A nanobody against a 2'-5' RNA ligase

The surface this nanobody (VHH) covers is mostly helical, with greasy side chains lying among lysines and arginines and loops at the edges. It belongs to a 2'-5' RNA ligase from an uncultured Gammaproteobacteria bacterium. All structures here are modelled, so read every effect on binding as a prediction rather than a measurement.

Target sequence: MNNTPKSFYVLYPKDKKIKDTLNAIKILSDNSQRTAAHITVRGPYSKKLTKSIVDAYSKDIANTSLHFSEVANFFDCGQNTVFFKCDDNEKLRKIWKKKGYKDFKPHITLYNGTDEVFAKKLFERLQQNFKSFDFKVDRLSFLESKSSDDMDFYRPKIETRLG

Starting binder: QVKLEESGGGLVQAGGSLRLSCAASGSLSDFFNVGWFRQAPGKEREFVADILLANGRTYYADSVKGRFTIYRDNYKNTVYLQMNSLKPEDTAVYYCNALDLKYLGFYWGQGTQVTVSS

The predicted pose of the binder on its target:
């Protein structure tokens, strides 16, 4: 309450199959996950975008198909992070500004936790089996680190992951 | 496509045990997880148990904790559900389900009936 909340702007997939699959991987990998599977496009920053800017960005990105052709990790940086790397996309470039990134690097984090052995096994199984997929954008959504004005907290029970 | 086949269902008296099997036509290494769900007549399908294939981590519905055990047989390409201390309310069609990492989708078996008589 005494600190300014941090603002994130994220994309969620429109396709229920993709959404449910990615969310199942995240939740089963780490039951403490607080967000549904997403692409962070902006933030975290203290300053919110105006409604008119959010609406314009949402209109521009809606129904865009994002392509994912690679699974990657940050193991060489000492992080137990496994993610799908988003291929280049012109419309996403126009709105993408994630804090701490100088280059355009959109991604979907599947696991970022303390279990190094699990992270490596997850990466290996995905790398061995993964085919590319398309992520059709539903909407641009707003998340806050300390409040939930327009946050989408995904906490699927095991039964809901089956459609 | 991957095919899942359940077996091991049947009729058992309350307090008895059954072991269900979920056999895959392909390799279990292609899956993220294997789980069990059940559906009684007129009720919604509900989660029972799950096992992650990368590390063997398991999850259980509260209603079956301590009575049911899910585990993998490393050389039979099969996931089992050991059901002990069965109750009449465990009566349902039991389905296995798996998330395929290659096609990023869920696959279901056809189900096996478990009936627990009082």
């Amino acid at each position: 309450m005494n600190n300014t909340p941090k603002s994130f702007y994220v994309l969620y997939p429109k396709d229920k199959k993709i959404k449910d699959t990615l969310n199942a991987i995240k939740i089963l990998s780490d039951n403490s996950q607080r967000t549904a599977a997403h692409i962070t496009v902006r933030g975290p920053y203290s300053k919110k975008l105006t409604k008119s800017i959010v609406d314009a960005y949402s209109k521009d990105i809606a129904n865009t198909s994002l392509h994912f052709s690679e699974v990657a990790n940050f193991f060489d940086c000492g992080q137990n992070t496994v993610f799908f790397k988003c291929d280049d996309n012109e419309k996403l470039r126009k709105i993408w500004k994630k804090k701490g990134y100088k280059d355009f690097k959109p991604h979907i984090t599947l696991y970022n936790g303390t279990d190094e052995v699990f992270a490596k096994k997850l990466f290996e199984r995905l790398q061995q089996n993964f085919k590319s997929f398309d992520f059709k954008v539903d909407r641009l959504s707003f998340l806050e680190s300390k409040s939930s004005d327009d946050m989408d907290f995904y906490r699927p029970k095991i039964e809901t992951r089956l459609g | 496509q991957v095919k899942l086949e359940e077996s091991g269902g049947g009729l058992v008296q309350a307090g008895g045990s059954l072991r269900l099997s979920c056999a895959a036509s392909g390799s279990l290494s292609d899956f993220f997880n294997v789980g069990w769900f059940r559906q009684a007549p007129g009720k919604e399908r509900e989660f029972v148990a799950d096992i992650l294939l990368a590390n063997g981590r398991t999850y259980y519905a509260d209603s079956v904790k301590g009575r049911f055990t899910i585990y993998r047989d490393n050389y039979k390409n099969t996931v089992y559900l050991q059901m002990n201390s069965l109750k009449p309310e465990d009566t349902a069609v039991y389905y296995c389900n798996a998330l395929d990492l290659k096609y990023l989708g869920f696959y279901w078996g056809q189900g096996t009936q478990v009936t627990v008589s009082s």

Residues are numbered sequentially along each chain, without an antibody numbering scheme.

Q: What does K102->S, in the binder's CDR3, do to complex formation?

A: Complex formation is predicted to be disfavoured. The lysine rests against target N129 and K131, whereas serine keeps only a backbone hydrogen bond with N129. Binder L28 also loses its backbone hydrogen bond to target R125. The lost packing may matter in this setting. The starting design remains the running best.

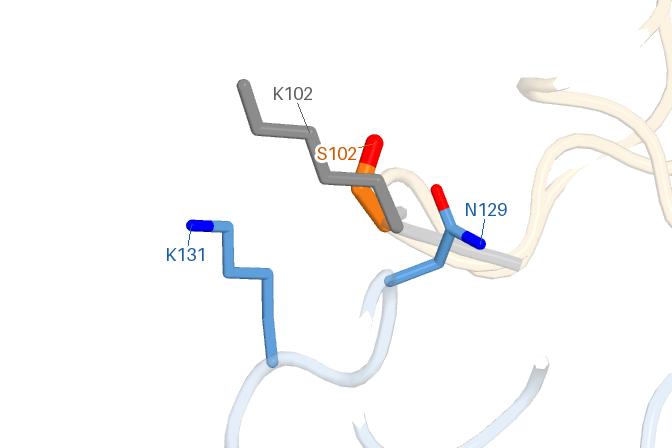
K102->S beside target N129 and K131, with the old side chain gray, the new one orange and target residues blue. Here and below, any dashes link polar atoms that lie close in one sampled model; some don't hold up in repeat predictions, and the text doesn't count them.

Q: If the running best acquires L101->W in CDR3, which way does binding move?

A: Sharply downward, most likely. Leucine fits against target R125, L126 and N129, but the tryptophan variant has no reliable modelled pose. The large, rigid ring probably overfills that space. Leucine stays.

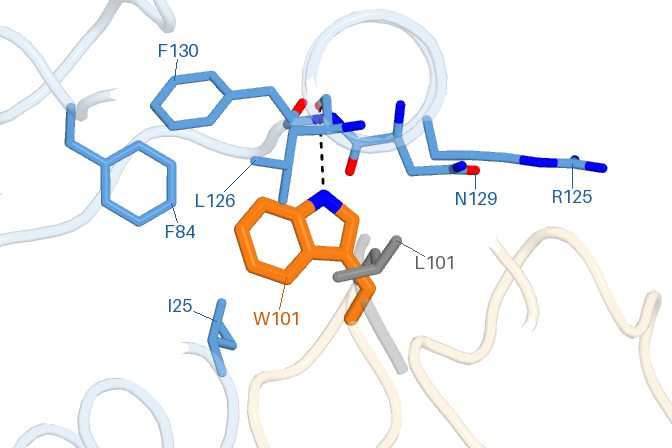
L101->W with target I25, R125, L126 and N129.

Q: A basic question: what does L52->F, in CDR2, do to affinity?

A: It greatly reduces predicted affinity. Leucine touches both target L28 and F118, while phenylalanine reaches only F118. Both side chains are hydrophobic, so shape is the likely problem. The mutation is dropped.

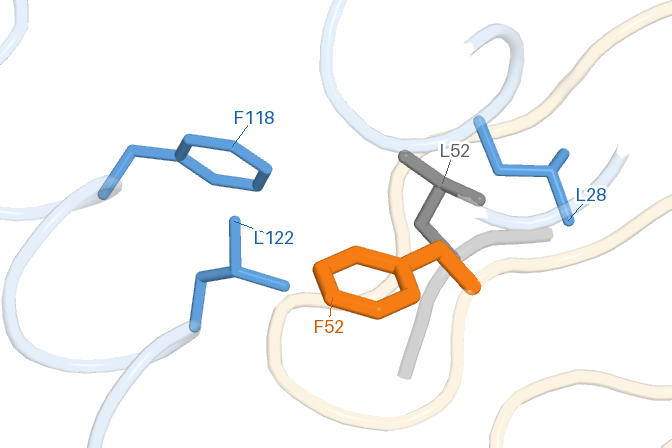
L52->F with target L28, F118 and L122.

Q: Is the L52->W variant better, worse or tied?

A: Far worse, by prediction. The leucine's contacts with target L28 and F118 give way to a complex that cannot be modelled with confidence. With both aromatics faring badly, this spot seems to need a compact, branched side chain. L52 is kept.

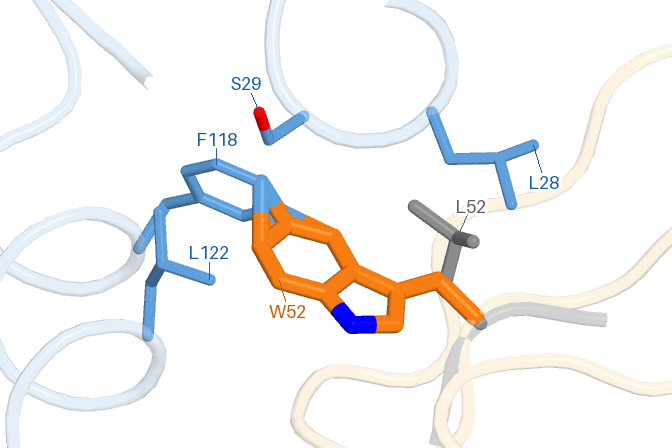
L52->W with target L28, S29, F118 and L122.

Q: Does L53->G, in CDR2, hurt binding?

A: No, it is predicted to be essentially neutral. Leucine only grazes target R125, so there is probably little to lose. Glycine makes a backbone hydrogen bond to that arginine, and binder L104 picks up target F84 and F130, without net benefit. The running best is unchanged.

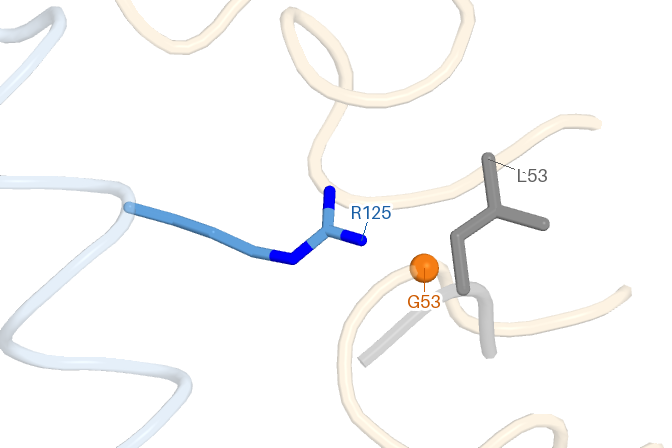
L53->G beside target R125.

Q: How does A54->I, in CDR2, rank against the running best?

A: Above it in predicted binding. Alanine reaches only target F118, while isoleucine also lies against K121 and L122. Covering more nonpolar surface, including the lysine's hydrocarbon stem, plausibly outweighs the loss of binder L28's backbone bond to target R125. This becomes the running best.

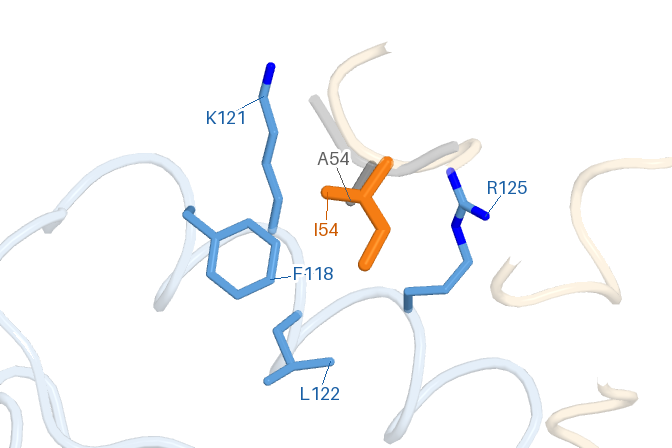
A54->I with target F118, K121, L122 and R125.

Q: What happens to complex formation with Y103->G, in CDR3?

A: It is predicted to be about the same. Tyrosine leans on target K131, and glycine has no lasting contact. Binder Y59 and F106 gain contacts with target N31 and D20, respectively. Either these compensate or the ring contributes little. Tyrosine stays.

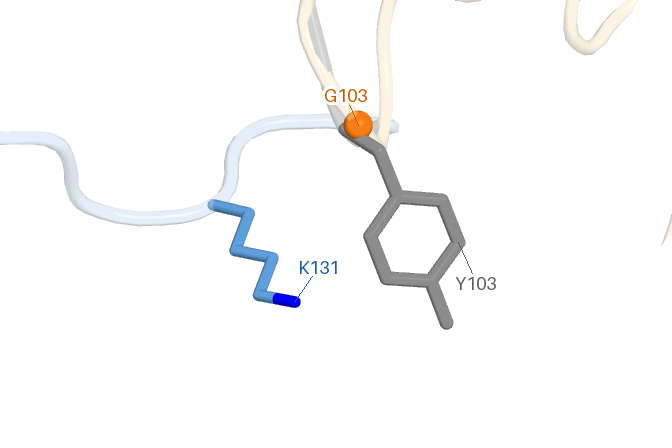
Y103->G beside target K131.

Q: Suppose the running best takes on N55->D in CDR2. Where does binding go?

A: Upward, most likely. Both side chains sit against target F118, so that contact does not explain the gain. A negative charge may suit the nearby target K121, though no salt bridge appears. Elsewhere, binder F37, D50 and R57 gain packing on target R161, L28 and F118, respectively, while CDR3 loses some contacts. D55 joins I54 in the running best.

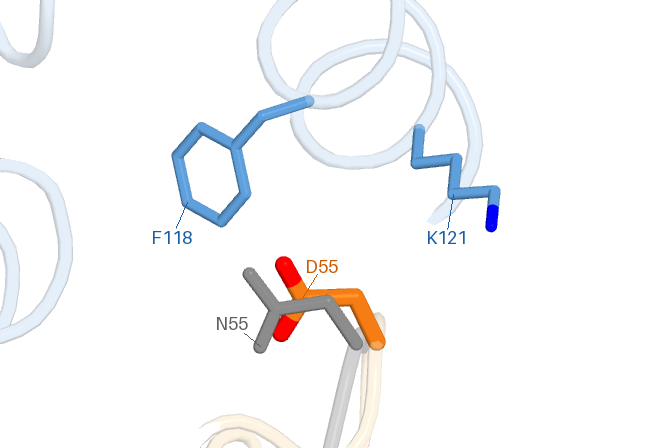
N55->D with target F118 and K121.

Q: What does N33->Q, in CDR1, do to affinity?

A: It leaves predicted affinity about where it is. Asparagine touches target L28, whereas the longer glutamine hydrogen-bonds to target R161. Binder D50, Y59 and L101 each give up some packing, so the exchange looks even. It is not carried forward.

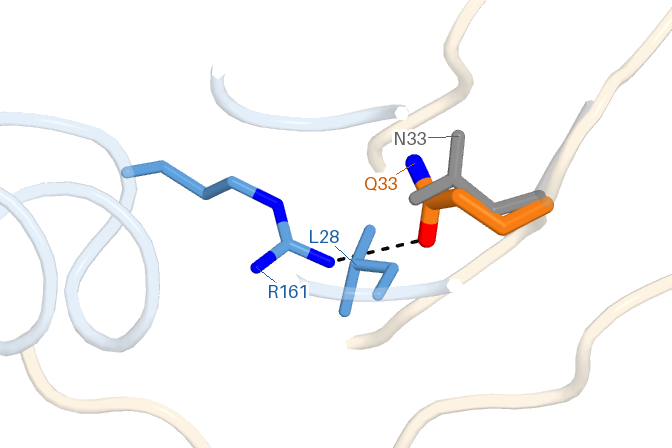
N33->Q with target L28 and R161.

Q: With I54 and D55 now in place, is K102->S better, worse or a tie?

A: A predicted tie. Here the lysine packs against target K131 and shares a backbone hydrogen bond with it. Serine preserves the packing and bonds to the backbone of target N129 instead. That retained contact may be why a mutation that was costly earlier is tolerated now. The running best keeps K102.

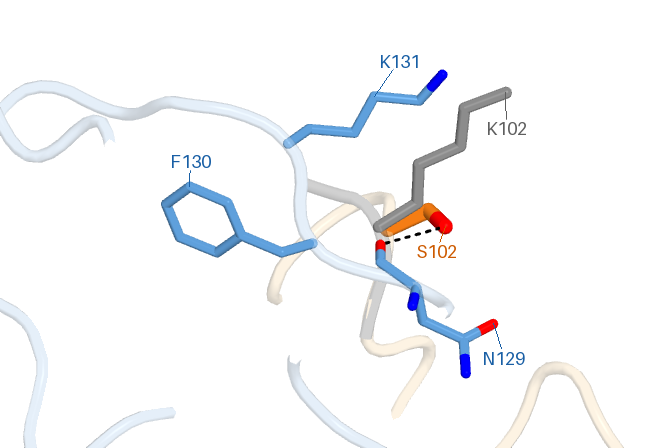
K102->S with target N129, F130 and K131.

Q: Would binding suffer from Y103->F?

A: No, the modelled effect is essentially neutral. Without the hydroxyl, the ring leaves target K131 and just brushes K17. Binder L104 gains a backbone hydrogen bond to target T21, while binder S29 and K102 lose theirs. As with glycine, this suggests a forgiving position. Y103 remains.

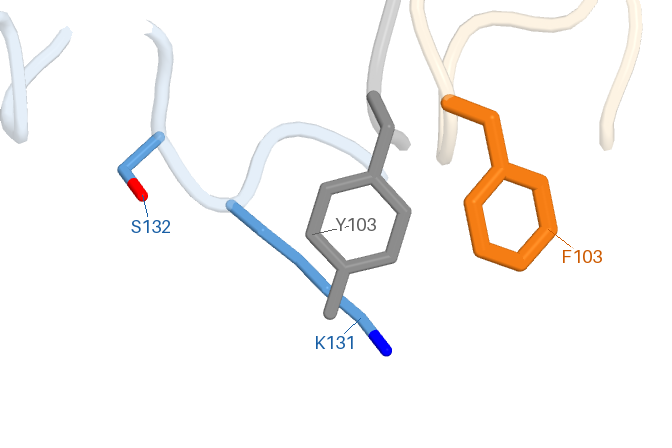
Y103->F with target K131 and S132.

Q: Where does a variant with both F31->Y in CDR1 and K102->N in CDR3 rank?

A: Far below the running best in predicted binding. Beforehand, the backbone of binder F31 bonds to target R125, and K102 holds target K131. Afterward no dependable pose emerges. The loss cannot be assigned to either mutation alone, and neither is kept.

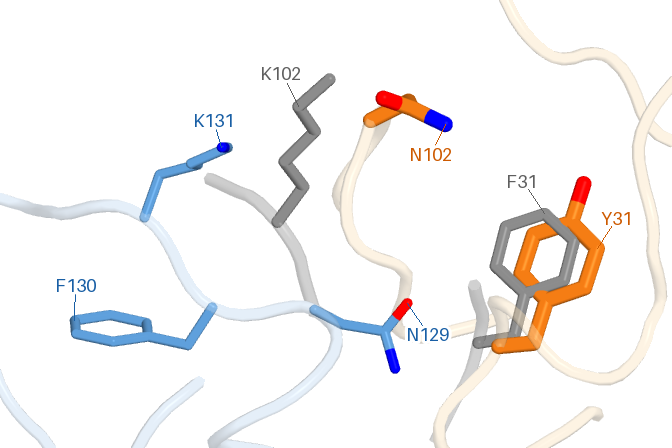
K102->N and F31->Y, laid onto the earlier design's pose, with target N129, F130 and K131.

Q: How do D30->S and N33->S, both in CDR1, affect complex formation?

A: Complex formation is predicted to be favoured. Binder D30 skims target N129, and N33 packs against target L28. The serines make only glancing contact, S30 with R125 and N129, and S33 with L28 and R161. In CDR3, however, L99 gains target A24, L101 gains I25, and L104 gains a backbone bond to T21, although some other contacts go. Smaller side chains may let that loop settle against the helix, but neither mutation can take the credit alone. Both enter the running best.

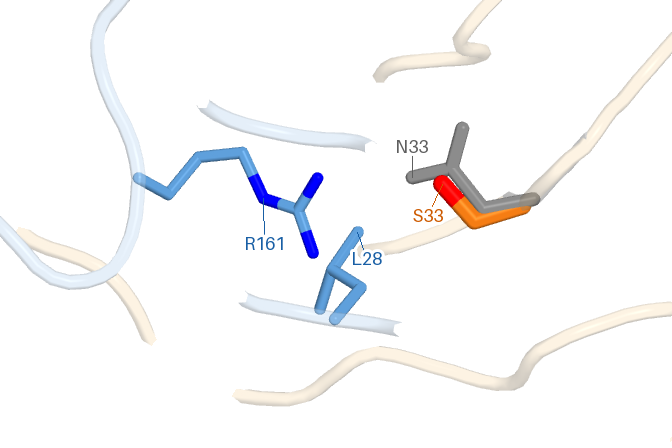
N33->S with target L28 and R161.

Q: If the running best acquires F32->P in CDR1 and L104->S in CDR3, which way does binding move?

A: Steeply downward, most likely. Binder F32 covers target I25, L28 and L122, while L104 covers I18, T21 and F133. The variant cannot be placed convincingly. Both mutations strip away hydrophobic bulk, and proline also constrains the backbone, so either or both could be responsible. They are dropped.

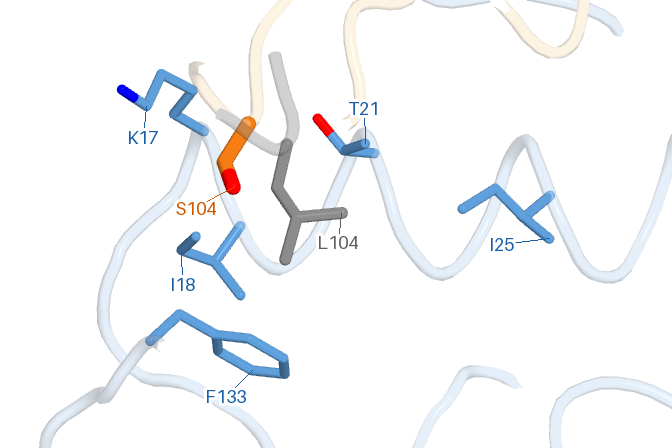
L104->S, laid onto the earlier design's pose, with target K17, I18, T21, I25 and F133.

Q: And what does F31->E do to affinity?

A: It reduces predicted affinity greatly, leaving no trustworthy pose. Binder F31 holds target R125 through its backbone, which glutamate could also do, so that contact does not explain the loss. The ring may help shape CDR1 or need nonpolar surroundings, which would also be consistent with the earlier variant containing Y31. F31 stays.

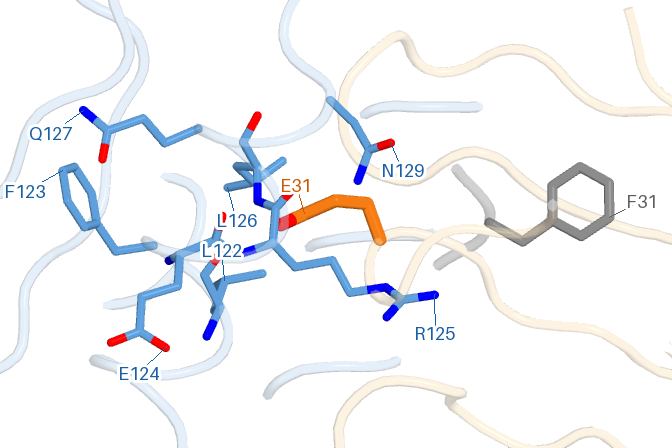
F31->E, laid onto the earlier design's pose, with target L122, E124, R125, L126 and N129.

The best design overall carries D30->S, N33->S, A54->I and N55->D. It is predicted to bind far better than the start, with a confidently modelled interface.

Final binder: QVKLEESGGGLVQAGGSLRLSCAASGSLSSFFSVGWFRQAPGKEREFVADILLIDGRTYYADSVKGRFTIYRDNYKNTVYLQMNSLKPEDTAVYYCNALDLKYLGFYWGQGTQVTVSS

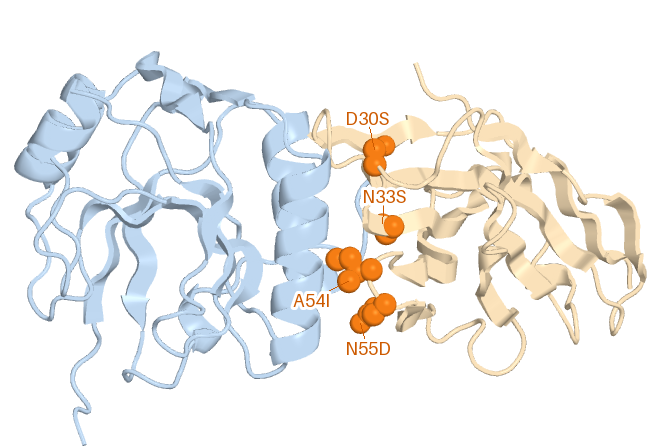
The final complex, with the target pale blue, the binder pale orange and side chains that differ from the start as orange spheres.

For this target, the predictions favour well-fitted hydrophobic side chains at the centre: binder F32 and L52 around target L28, I54 across target F118, K121 and L122, and L99, L101, L104 and F106 along the helix bearing target T21 and I25. Polar contacts frame them, with the CDR1 backbone holding target R125, and binder D50 and R57 forming salt bridges with target R161 and D115, respectively.

The predictions also favour aspartate at binder position 55, serines together at 30 and 33, and phenylalanine at 31. Positions 53 and 103 appear tolerant, while 102 depends on its setting. They argue against aromatics at 52, tryptophan at 101, glutamate at 31, and the paired mutations F31->Y with K102->N and F32->P with L104->S.